Researcher: The target is cytochrome c oxidase assembly factor 5 from Galdieria: MGKSCKGLFDELVRCLSNSDCVKNHPDRKTALKDCAKSNGSDVSDYCKGVRDSYYKCRRAAFDMRKRISGVPGY

The starting antibody Fv, numbered sequentially along each chain, is: VH: EVHLLESGGNLVQPGGSLRLSCAASGFTSSDSLMSWVRQAPGKGLEWVSGVLLDRGTTDYADAVKGRFTITRDNSKNTLYLQMNSLRAEDTAIYYCAKFWVYGVFDDSDSWGQGTLVTVSS VL: DIQMTQSPSSLSASVGDRVTITCQASQDTNLMLAWYQQKPGKAPELRIYDASLLDTGVPSRFSGSGSGTDFTFTISSLQPEDIATYYCQQLRRLPLTFGPGTKVDIK

Modelled complex:
């Protein structure tokens, strides 16, 4: 049974939405996507940590295909 | 920005072979799954084969295993699908598609226009 | 393999109606789920990625929700240009799999 990334997803949306990056972003439609890429001080270190944890969770969830079954593509 | 252009679709007899090509431009990321997706006339979408660019890992749908081979030429940014032992049920429009499988809030999937493969006597 | 189902297979609605399409996966998708719109003779176009995030340029009347195995795609006020077939897709595991599609028409 794979680990769910939902908690990290929700927290990332929350912390980015409260960041100076999103609050000051010129385009509401792209703010979340663009600010997810920020390495500046307009996104907190806590939120960058959540982002890194979410990336690792997604990659681990995808990579487990081979470990779980031992069959390519599973 | 990524642009994908398929070619090589043709009319062939059952048992025949074809090689499809997908030329990619503006493409530099290794975090992608490059795929072939097909759609038979009046039917839904079916993933056929793909390659993870970061590891070179390939995989195939069961219906095409042993008959189709996906390869890429990194020097030309080109994806190929070698299709052997073709059957009537392989008749479809074949799309080249790029999927972001590791991206954080990344929405830059890309699809080509498709190339028609018809397998008929 | 993760199998995908969709409901309904087709629907007709009036302009301005709220339209809801559901998608179920046989295994947890870990939010790695997309929704595509396809018009006849065209390649599919991404509308929703990561279950709930809108693709760039997609009108705000489109939305997605859900997690795990159960997902919903909603058009809050159906417009004539929304006539298309809609597919969900899981991106958790190879082979990538699509739902069978939902044809949306205006009555």
């Amino acid at each position: 049974m794979g680990k769910s990334c939902k908690g990290l997803f929700d927290e990332l949306v929350r912390c980015l939405s409260n960041s100076d990056c999103v609050k000051n972003h010129p385009d509401r439609k792209t703010a979340l996507k663009d600010c997810a890429k920020s390495n500046g001080s307009d996104v907190s270190d806590y939120c960058k940590g959540v982002r890194d944890s979410y990336y690792k969770c997604r990659r681990a969830a995808f990579d487990m295909r081979k470990r779980i079954s031992g069959v390519p593509g599973y | 920005e990524v642009h994908l252009l398929e070619s090589g679709g043709n009319l062939v007899q059952p048992g025949g072979s074809l090689r499809l090509s997908c030329a990619a431009s503006g493409f530099t990321s290794s975090d992608s799954l490059m795929s072939w997706v097909r759609q038979a006339p009046g039917k839904g979408l079916e993933w056929v084969s793909g390659v993870l660019l970061d590891r070179g890992t390939t995989d195939y749908a069961d219906a095409v295993k042993g008959r189709f081979t996906i390869t890429r030429d990194n020097s030309k940014n080109t994806l190929y699908l070698q299709m052997n032992s073709l059957r009537a049920e392989d008749t479809a429009i074949y799309y080249c598609a790029k999927f972001w499988v590791y991206g954080v809030f990344d929405d830059s999937d890309s699809w080509g226009q498709g190339t028609l493969v018809t397998v008929s006597s | 393999d993760i199998q995908m189902t969709q409901s309904p297979s087709s629907l007709s609605a009036s302009v301005g109606d709220r339209v809801t399409i559901t998608c179920q996966a046989s295994q947890d998708t870990n939010l790695m789920l997309a929704w595509y719109q396809q018009k006849p003779g065209k390649a599919p176009e991404l509308r929703i990625y990561d279950a709930s995030l809108l693709d760039t340029g997609v009108p705000s009347r489109f939305s997605g929700s859900g997690s795990g195995t159960d997902f919903t795609f909603t058009i809050s006020s159906l417009q004539p240009e929304d006539i298309a077939t809609y597919y969900c897709q899981q991106l958790r595991r190879l082979p990538l799999t699509f739902g069978p599609g939902t044809k949306v028409d205006i009555k």

Modeller: All structures and binding outcomes here are predicted, not measured.

Researcher: Take L:L94M, with L: and H: marking the antibody's light and heavy chains and unprefixed residues belonging to the target. In CDR-L3, L:Leu94 rests against Phe62. What does methionine do?

Modeller: Computed binding stays about level. Methionine lies against Met64 instead, apparently trading one hydrophobic contact for another. The starting design remains the running best.

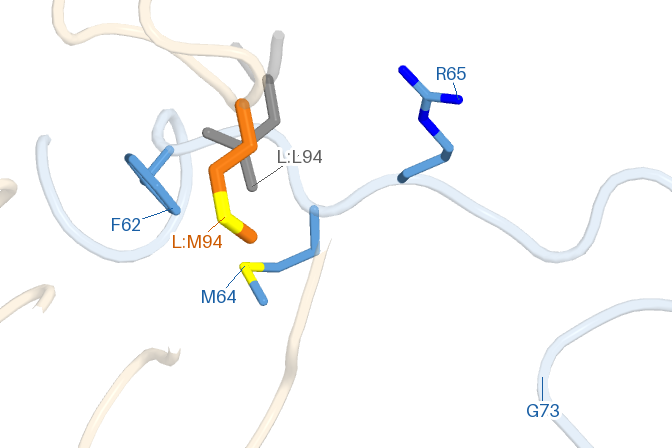
L:L94M near Phe62 and Met64, with the old side chain gray, the new one orange and target residues blue. Only one of the repeated predictions is pictured each time, with dashes for its possible hydrogen bonds; some don't hold up in repeat predictions, and the text doesn't count them.

Researcher: In CDR-H2, H:Leu52 touches Phe62 and H:Asp54 forms a salt bridge with Arg59. How does H:L52P/H:D54W fare?

Modeller: The modelled interaction gets much weaker, and no reliable pose emerges. Proline may distort the loop, while tryptophan replaces a complementary charge with bulk. Either could be responsible.

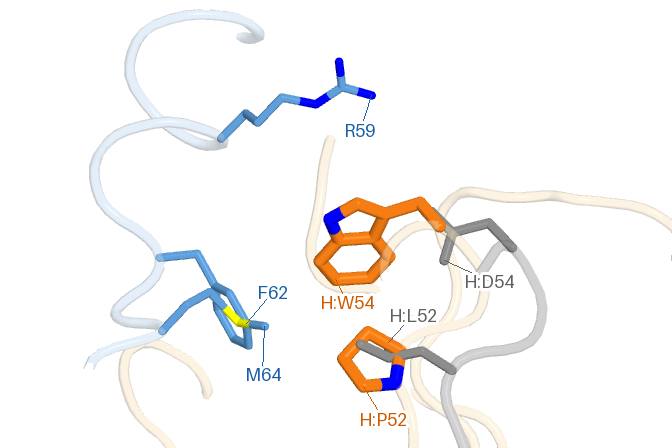
H:L52P/H:D54W with Arg59, Phe62 and Met64.

Researcher: Next is H:Y102M/L:D50R. H:Tyr102 in CDR-H3 lies against Tyr55, Arg59 and Phe62, and L:Asp50 in CDR-L2 pairs with Arg58.

Modeller: Computed binding goes down, and the binder's placement becomes uncertain. Removing the aromatic ring and putting a positive charge beside Arg58 are both plausible costs, but this mutant cannot separate them.

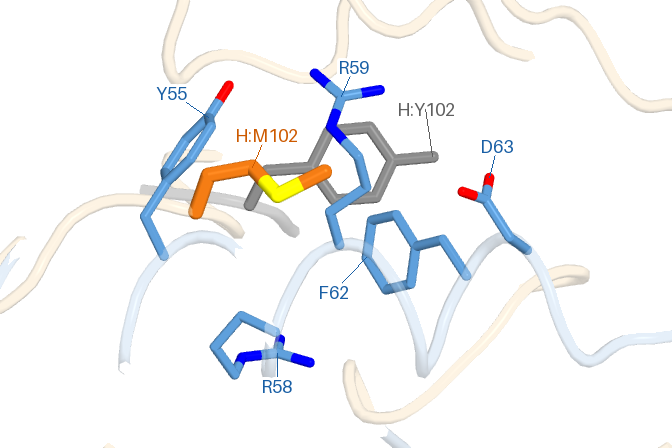
H:Y102M/L:D50R, showing position H:102 with Tyr55, Arg58, Arg59 and Phe62.

Researcher: And L:N30D/L:R93S? L:Asn30 in CDR-L1 touches Ser4 and Cys5 and hydrogen-bonds to the Cys5 backbone. L:Arg93 has no lasting target contact.

Modeller: The pair is predicted to strengthen binding and becomes the running best. L:Asp30 keeps those contacts and adds a hydrogen bond to Ser4, while L:Ser93 grazes Phe62. Both mutations make the binder less positive, which may suit a site rich in lysine and arginine, though neither can be credited alone.

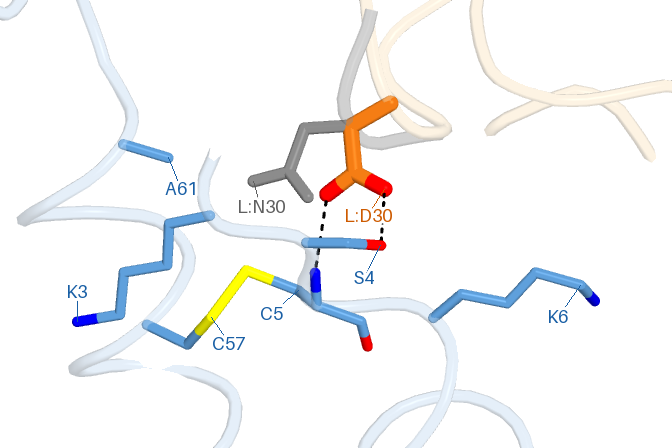
L:N30D/L:R93S, showing position L:30 with Lys3, Ser4, Cys5 and Lys6.

Researcher: In the running best, H:Asp31 in CDR-H1 touches and hydrogen-bonds to Tyr55, and H:Tyr102 contacts Tyr55, Arg58, Arg59 and Phe62. What about H:D31E/H:Y102F?

Modeller: Predicted binding hardly moves, so the pair is not kept. Glutamate preserves the Tyr55 contacts, while phenylalanine retains only the arginines. H:Leu52 loses Phe62, and H:Val101 gains a backbone hydrogen bond to Arg58. The tyrosine hydroxyl seems dispensable, at least in this combination.

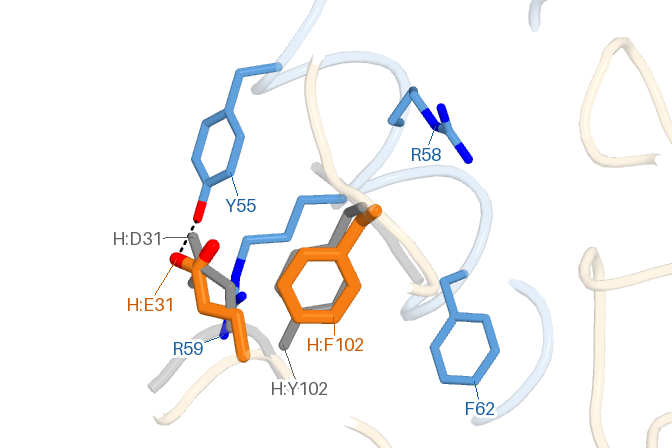
H:D31E/H:Y102F with Tyr55, Arg58, Arg59 and Phe62.

Researcher: H:D54N takes the charge off the aspartate that pairs with Arg59. Does that matter?

Modeller: The modelled interaction is essentially unchanged. Asparagine only brushes Arg59, and the H:Val101 bond to Arg58 appears again. Either the salt bridge contributes little or its loss is offset. The running best keeps aspartate.

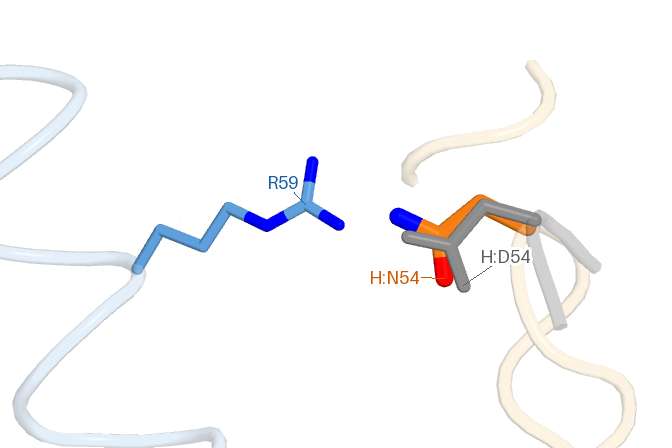
H:D54N beside Arg59.

Researcher: Its neighbour H:Arg55 sits close to Arg59, positive against positive. What happens with H:R55H?

Modeller: Computed binding holds steady, and the mutation is not adopted. Histidine replaces the like-charge pairing with a hydrogen bond to Arg59. That looks favorable, so the contacts alone don't explain the flat result.

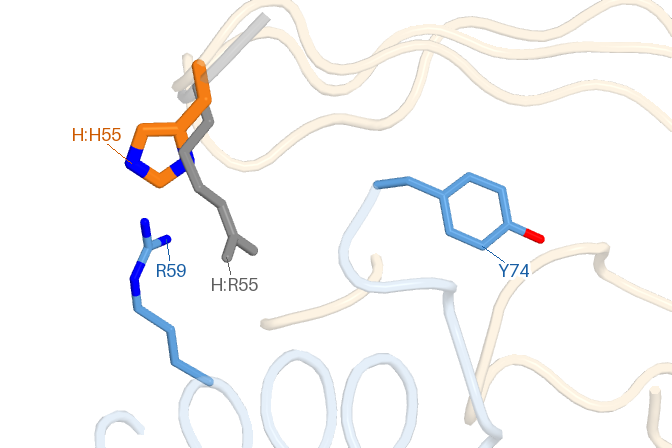
H:R55H with Arg59 and Tyr74.

Researcher: Consider L:L31D/L:L91I. L:Leu31 sits against Lys6 and Phe9, and L:Leu91 only skims Phe62.

Modeller: Computed binding goes down sharply. The pose shifts, with L:Asp31 forming a salt bridge to Arg58 and L:Ile91 still skimming Phe62. H:Phe105 picks up Lys33 and L:Met32 picks up Phe62, but L:Asp30 loses Ser4 and H:Gly103 loses its backbone bond to Arg58. I suspect that a charge poorly replaces hydrophobic cover on Phe9, although the isoleucine may contribute too.

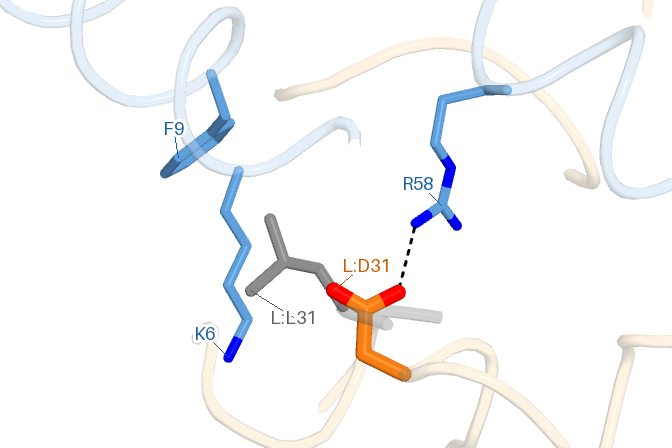
L:L31D/L:L91I, showing position L:31 with Lys6, Phe9 and Arg58.

Researcher: H:Phe105 in CDR-H3 nestles among Phe9, Leu12, Val13, Leu16, Leu32 and Ala36. How does H:F105Y compare?

Modeller: It is predicted to weaken binding. Tyrosine leaves that pocket and lies against Lys33. H:Val104 also loses Tyr54 and Tyr55, and H:Gly103 loses Arg58. The nonpolar pocket probably cannot accommodate a hydroxyl, so the neighbouring loop residues are displaced as well.

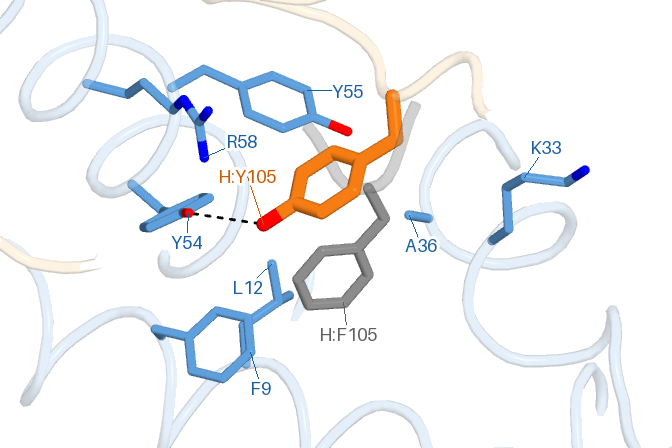
H:F105Y with Phe9, Leu12, Lys33 and Ala36.

Researcher: Now H:T58S/L:D50Q. H:Thr58 in CDR-H2 makes no consistent contact, while L:Asp50 has its salt bridge to Arg58.

Modeller: The modelled interaction gets weaker. In a shifted pose, glutamine touches Phe9 and hydrogen-bonds to Tyr54, while serine brushes Val71, Pro72 and Tyr74. H:Val104 loses Tyr55, though H:Val101 gains Arg58 and H:Phe105 gains Lys33. The missing salt bridge is a likely cause, consistent with the L:D50R mutant, but both include a second mutation.

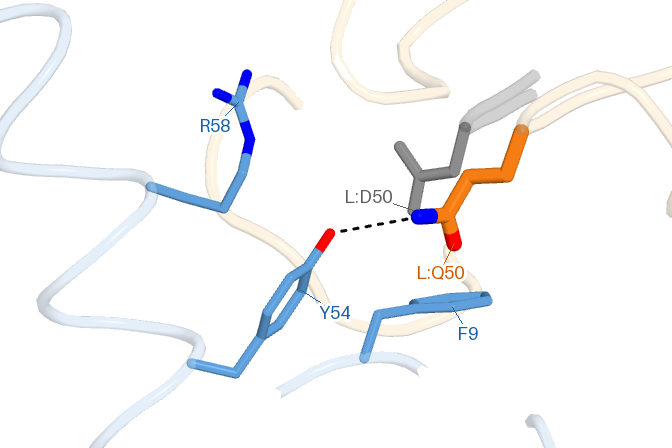
H:T58S/L:D50Q, showing position L:50 with Phe9, Tyr54 and Arg58.

Researcher: What does H:T58K do by itself at that non-contacting position?

Modeller: It leaves computed binding about where it was and is set aside. Lysine finds no stable partner either, though the H:Val101 bond to Arg58 shows up. The side chain is probably too peripheral for its charge to matter.

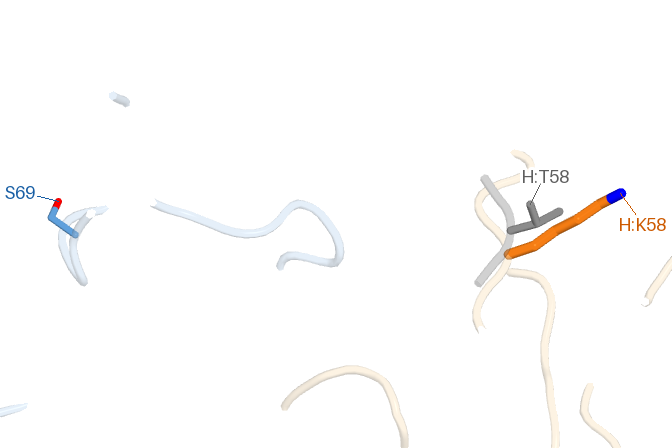
H:T58K with Ser69.

Researcher: Then H:D59P/L:L94D. In the running best, H:Asp59 has no persistent contact, and L:Leu94 still rests on Phe62.

Modeller: Predicted binding falls steeply, with no dependable pose to inspect. Proline could disrupt the strand at the end of CDR-H2, and aspartate brings a charge beside hydrophobic Phe62. Their shares cannot be told apart.

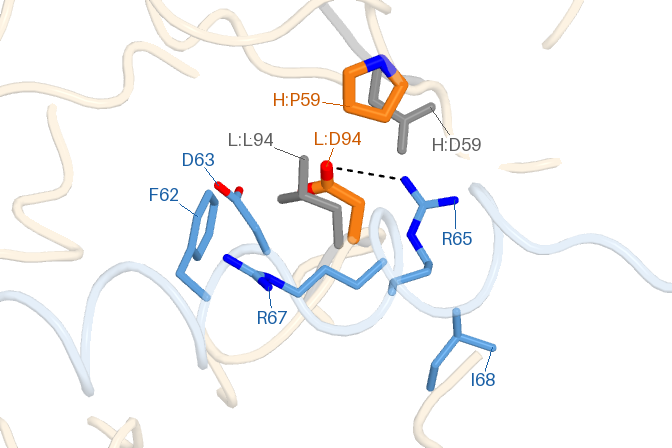
H:D59P/L:L94D with Phe62, Asp63, Arg65 and Arg67.

Researcher: H:R55M puts an uncharged side chain in place of the arginine near Arg59. What follows?

Modeller: There is no clear change in computed binding, so arginine stays. Methionine just grazes Arg59 and Gly70, and H:Val101 again bonds to Arg58. Together with the histidine result, this suggests the repulsion costs little.

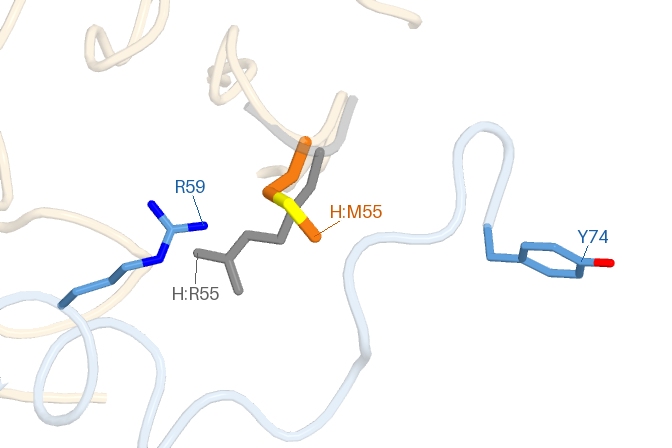
H:R55M with Arg59 and Tyr74.

Researcher: L:Thr56 in CDR-L2 hydrogen-bonds to Lys33. How about L:T56F?

Modeller: Computed binding goes down. Phenylalanine settles against Thr30, but its ring cannot supply that hydrogen bond. A small polar group seems to fit this edge of the site better.

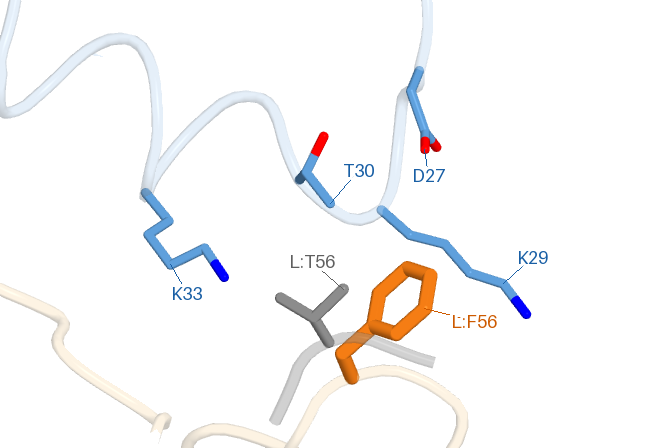
L:T56F with Thr30 and Lys33.

Researcher: L:L94A shortens the leucine that touches Phe62. What is the result?

Modeller: The modelled interaction gets stronger, making this the running best. Alanine touches Met64 and forms a backbone-to-backbone hydrogen bond with Asp63. H:Leu33 and H:Asp59 now reach Met64 too, and H:Val101 bonds to Arg58. Methionine also touched Met64 without a gain, so the likely advantage is small size, which lets the target's loop come closer.

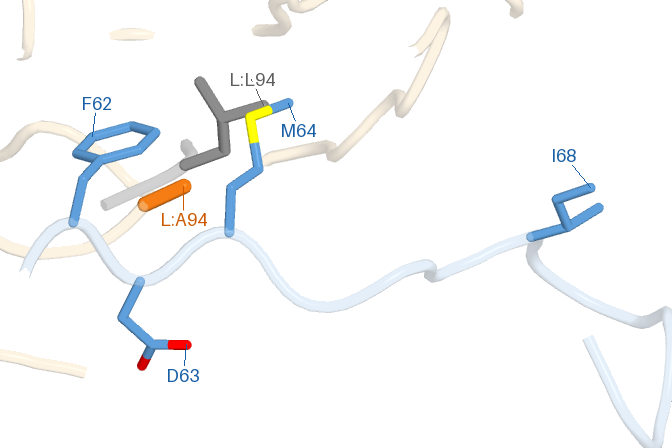
L:L94A with Phe62, Asp63 and Met64.

Researcher: And H:Y102P, at the tyrosine lying across Tyr55, Arg58, Arg59 and Phe62?

Modeller: That is predicted to weaken binding greatly, and no pose can be trusted. Proline removes the broad aromatic surface and restricts the backbone, which probably disturbs CDR-H3. Among the replacements tried here, only phenylalanine belongs to a mutant that holds level.

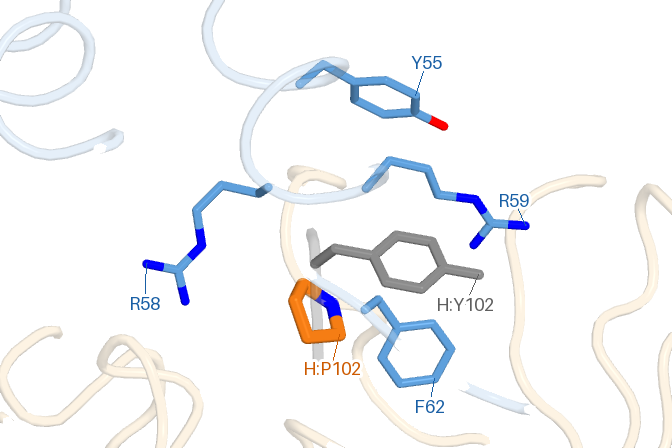
H:Y102P with Tyr55, Arg58, Arg59 and Phe62.

Researcher: L:L31I swaps the leucine against Lys6 and Phe9 for its isomer. Does it register?

Modeller: Computed binding goes up, and the mutation joins the running best. Isoleucine keeps the same partners, while neighbouring L:Met32 gains contact with Cys5. Branching nearer the backbone may seat CDR-L1 more snugly while preserving the hydrophobic cover that aspartate lacks.

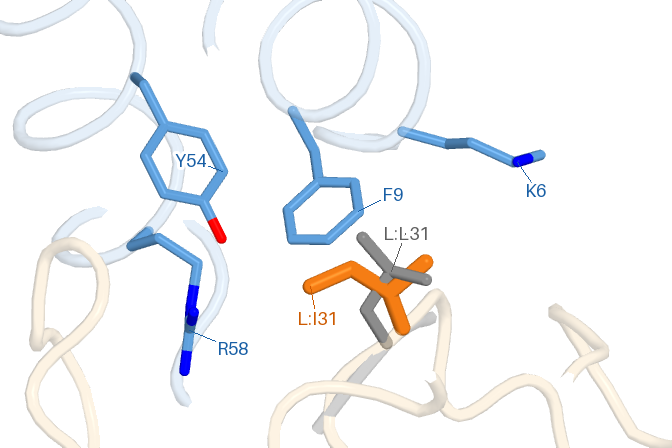
L:L31I with Lys6, Phe9, Tyr54 and Arg58.

Researcher: L:Ser52 in CDR-L2 makes only glancing contact with Phe9. What about L:S52T?

Modeller: Predicted binding is much the same, so serine stays. Threonine touches Phe9 just as lightly, and its extra methyl apparently adds nothing useful.

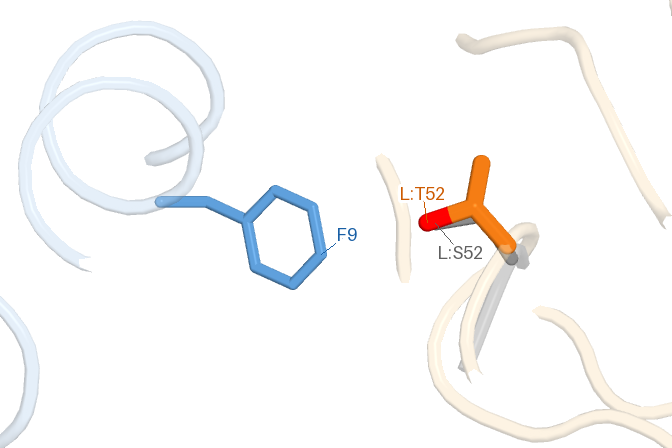
L:S52T beside Phe9.

Researcher: Which design comes out best overall?

Modeller: The one carrying L:N30D/L:L31I/L:R93S/L:L94A. Its computed binding is far stronger than the starting design's, and its interface is confidently predicted. Its sequence is: VH: EVHLLESGGNLVQPGGSLRLSCAASGFTSSDSLMSWVRQAPGKGLEWVSGVLLDRGTTDYADAVKGRFTITRDNSKNTLYLQMNSLRAEDTAIYYCAKFWVYGVFDDSDSWGQGTLVTVSS VL: DIQMTQSPSSLSASVGDRVTITCQASQDTDIMLAWYQQKPGKAPELRIYDASLLDTGVPSRFSGSGSGTDFTFTISSLQPEDIATYYCQQLRSAPLTFGPGTKVDIK

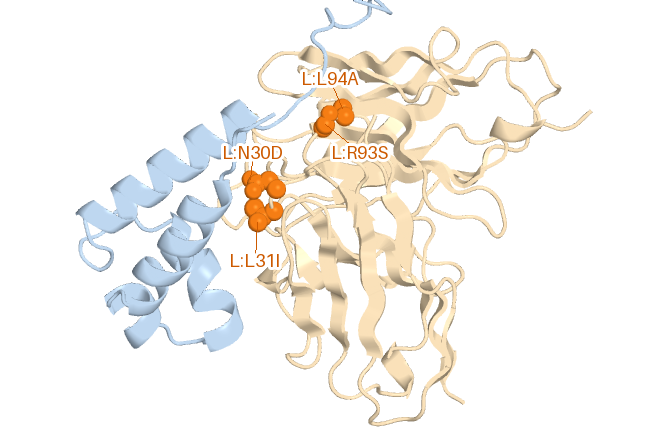
The whole final complex, with the target pale blue, the binder pale orange and side chains that differ from the start as orange spheres.

Researcher: So what does this target want from a binder?

Modeller: The predictions favor a hydrophobic core supplied by CDR-H3: phenylalanine at H:105 in the pocket around Phe9 and Leu12, H:Val104 against Tyr54 and Tyr55, and an aromatic ring at H:102 over Arg58 and Arg59.

On the light chain, they favor isoleucine at L:31 against Phe9 and a small residue at L:94, where the backbone can meet Asp63. Around these, they favor polar partners: L:Asp50 for Arg58, L:Thr56 for Lys33, and the combination of L:Asp30 and L:Ser93, which in the final model hydrogen-bond to Ser4 and Asp63 respectively. H:55, H:58 and L:52 appear more tolerant, and H:54 accepts asparagine.

They disfavor a hydroxyl on the H:105 ring, phenylalanine at L:56 and proline at H:102. Paired mutations also caution against proline in CDR-H2, losing the acid at L:50, and aspartate at L:31 or L:94. Although the site is positively charged, acidic residues seem to suit it only where they leave its hydrophobic patches covered.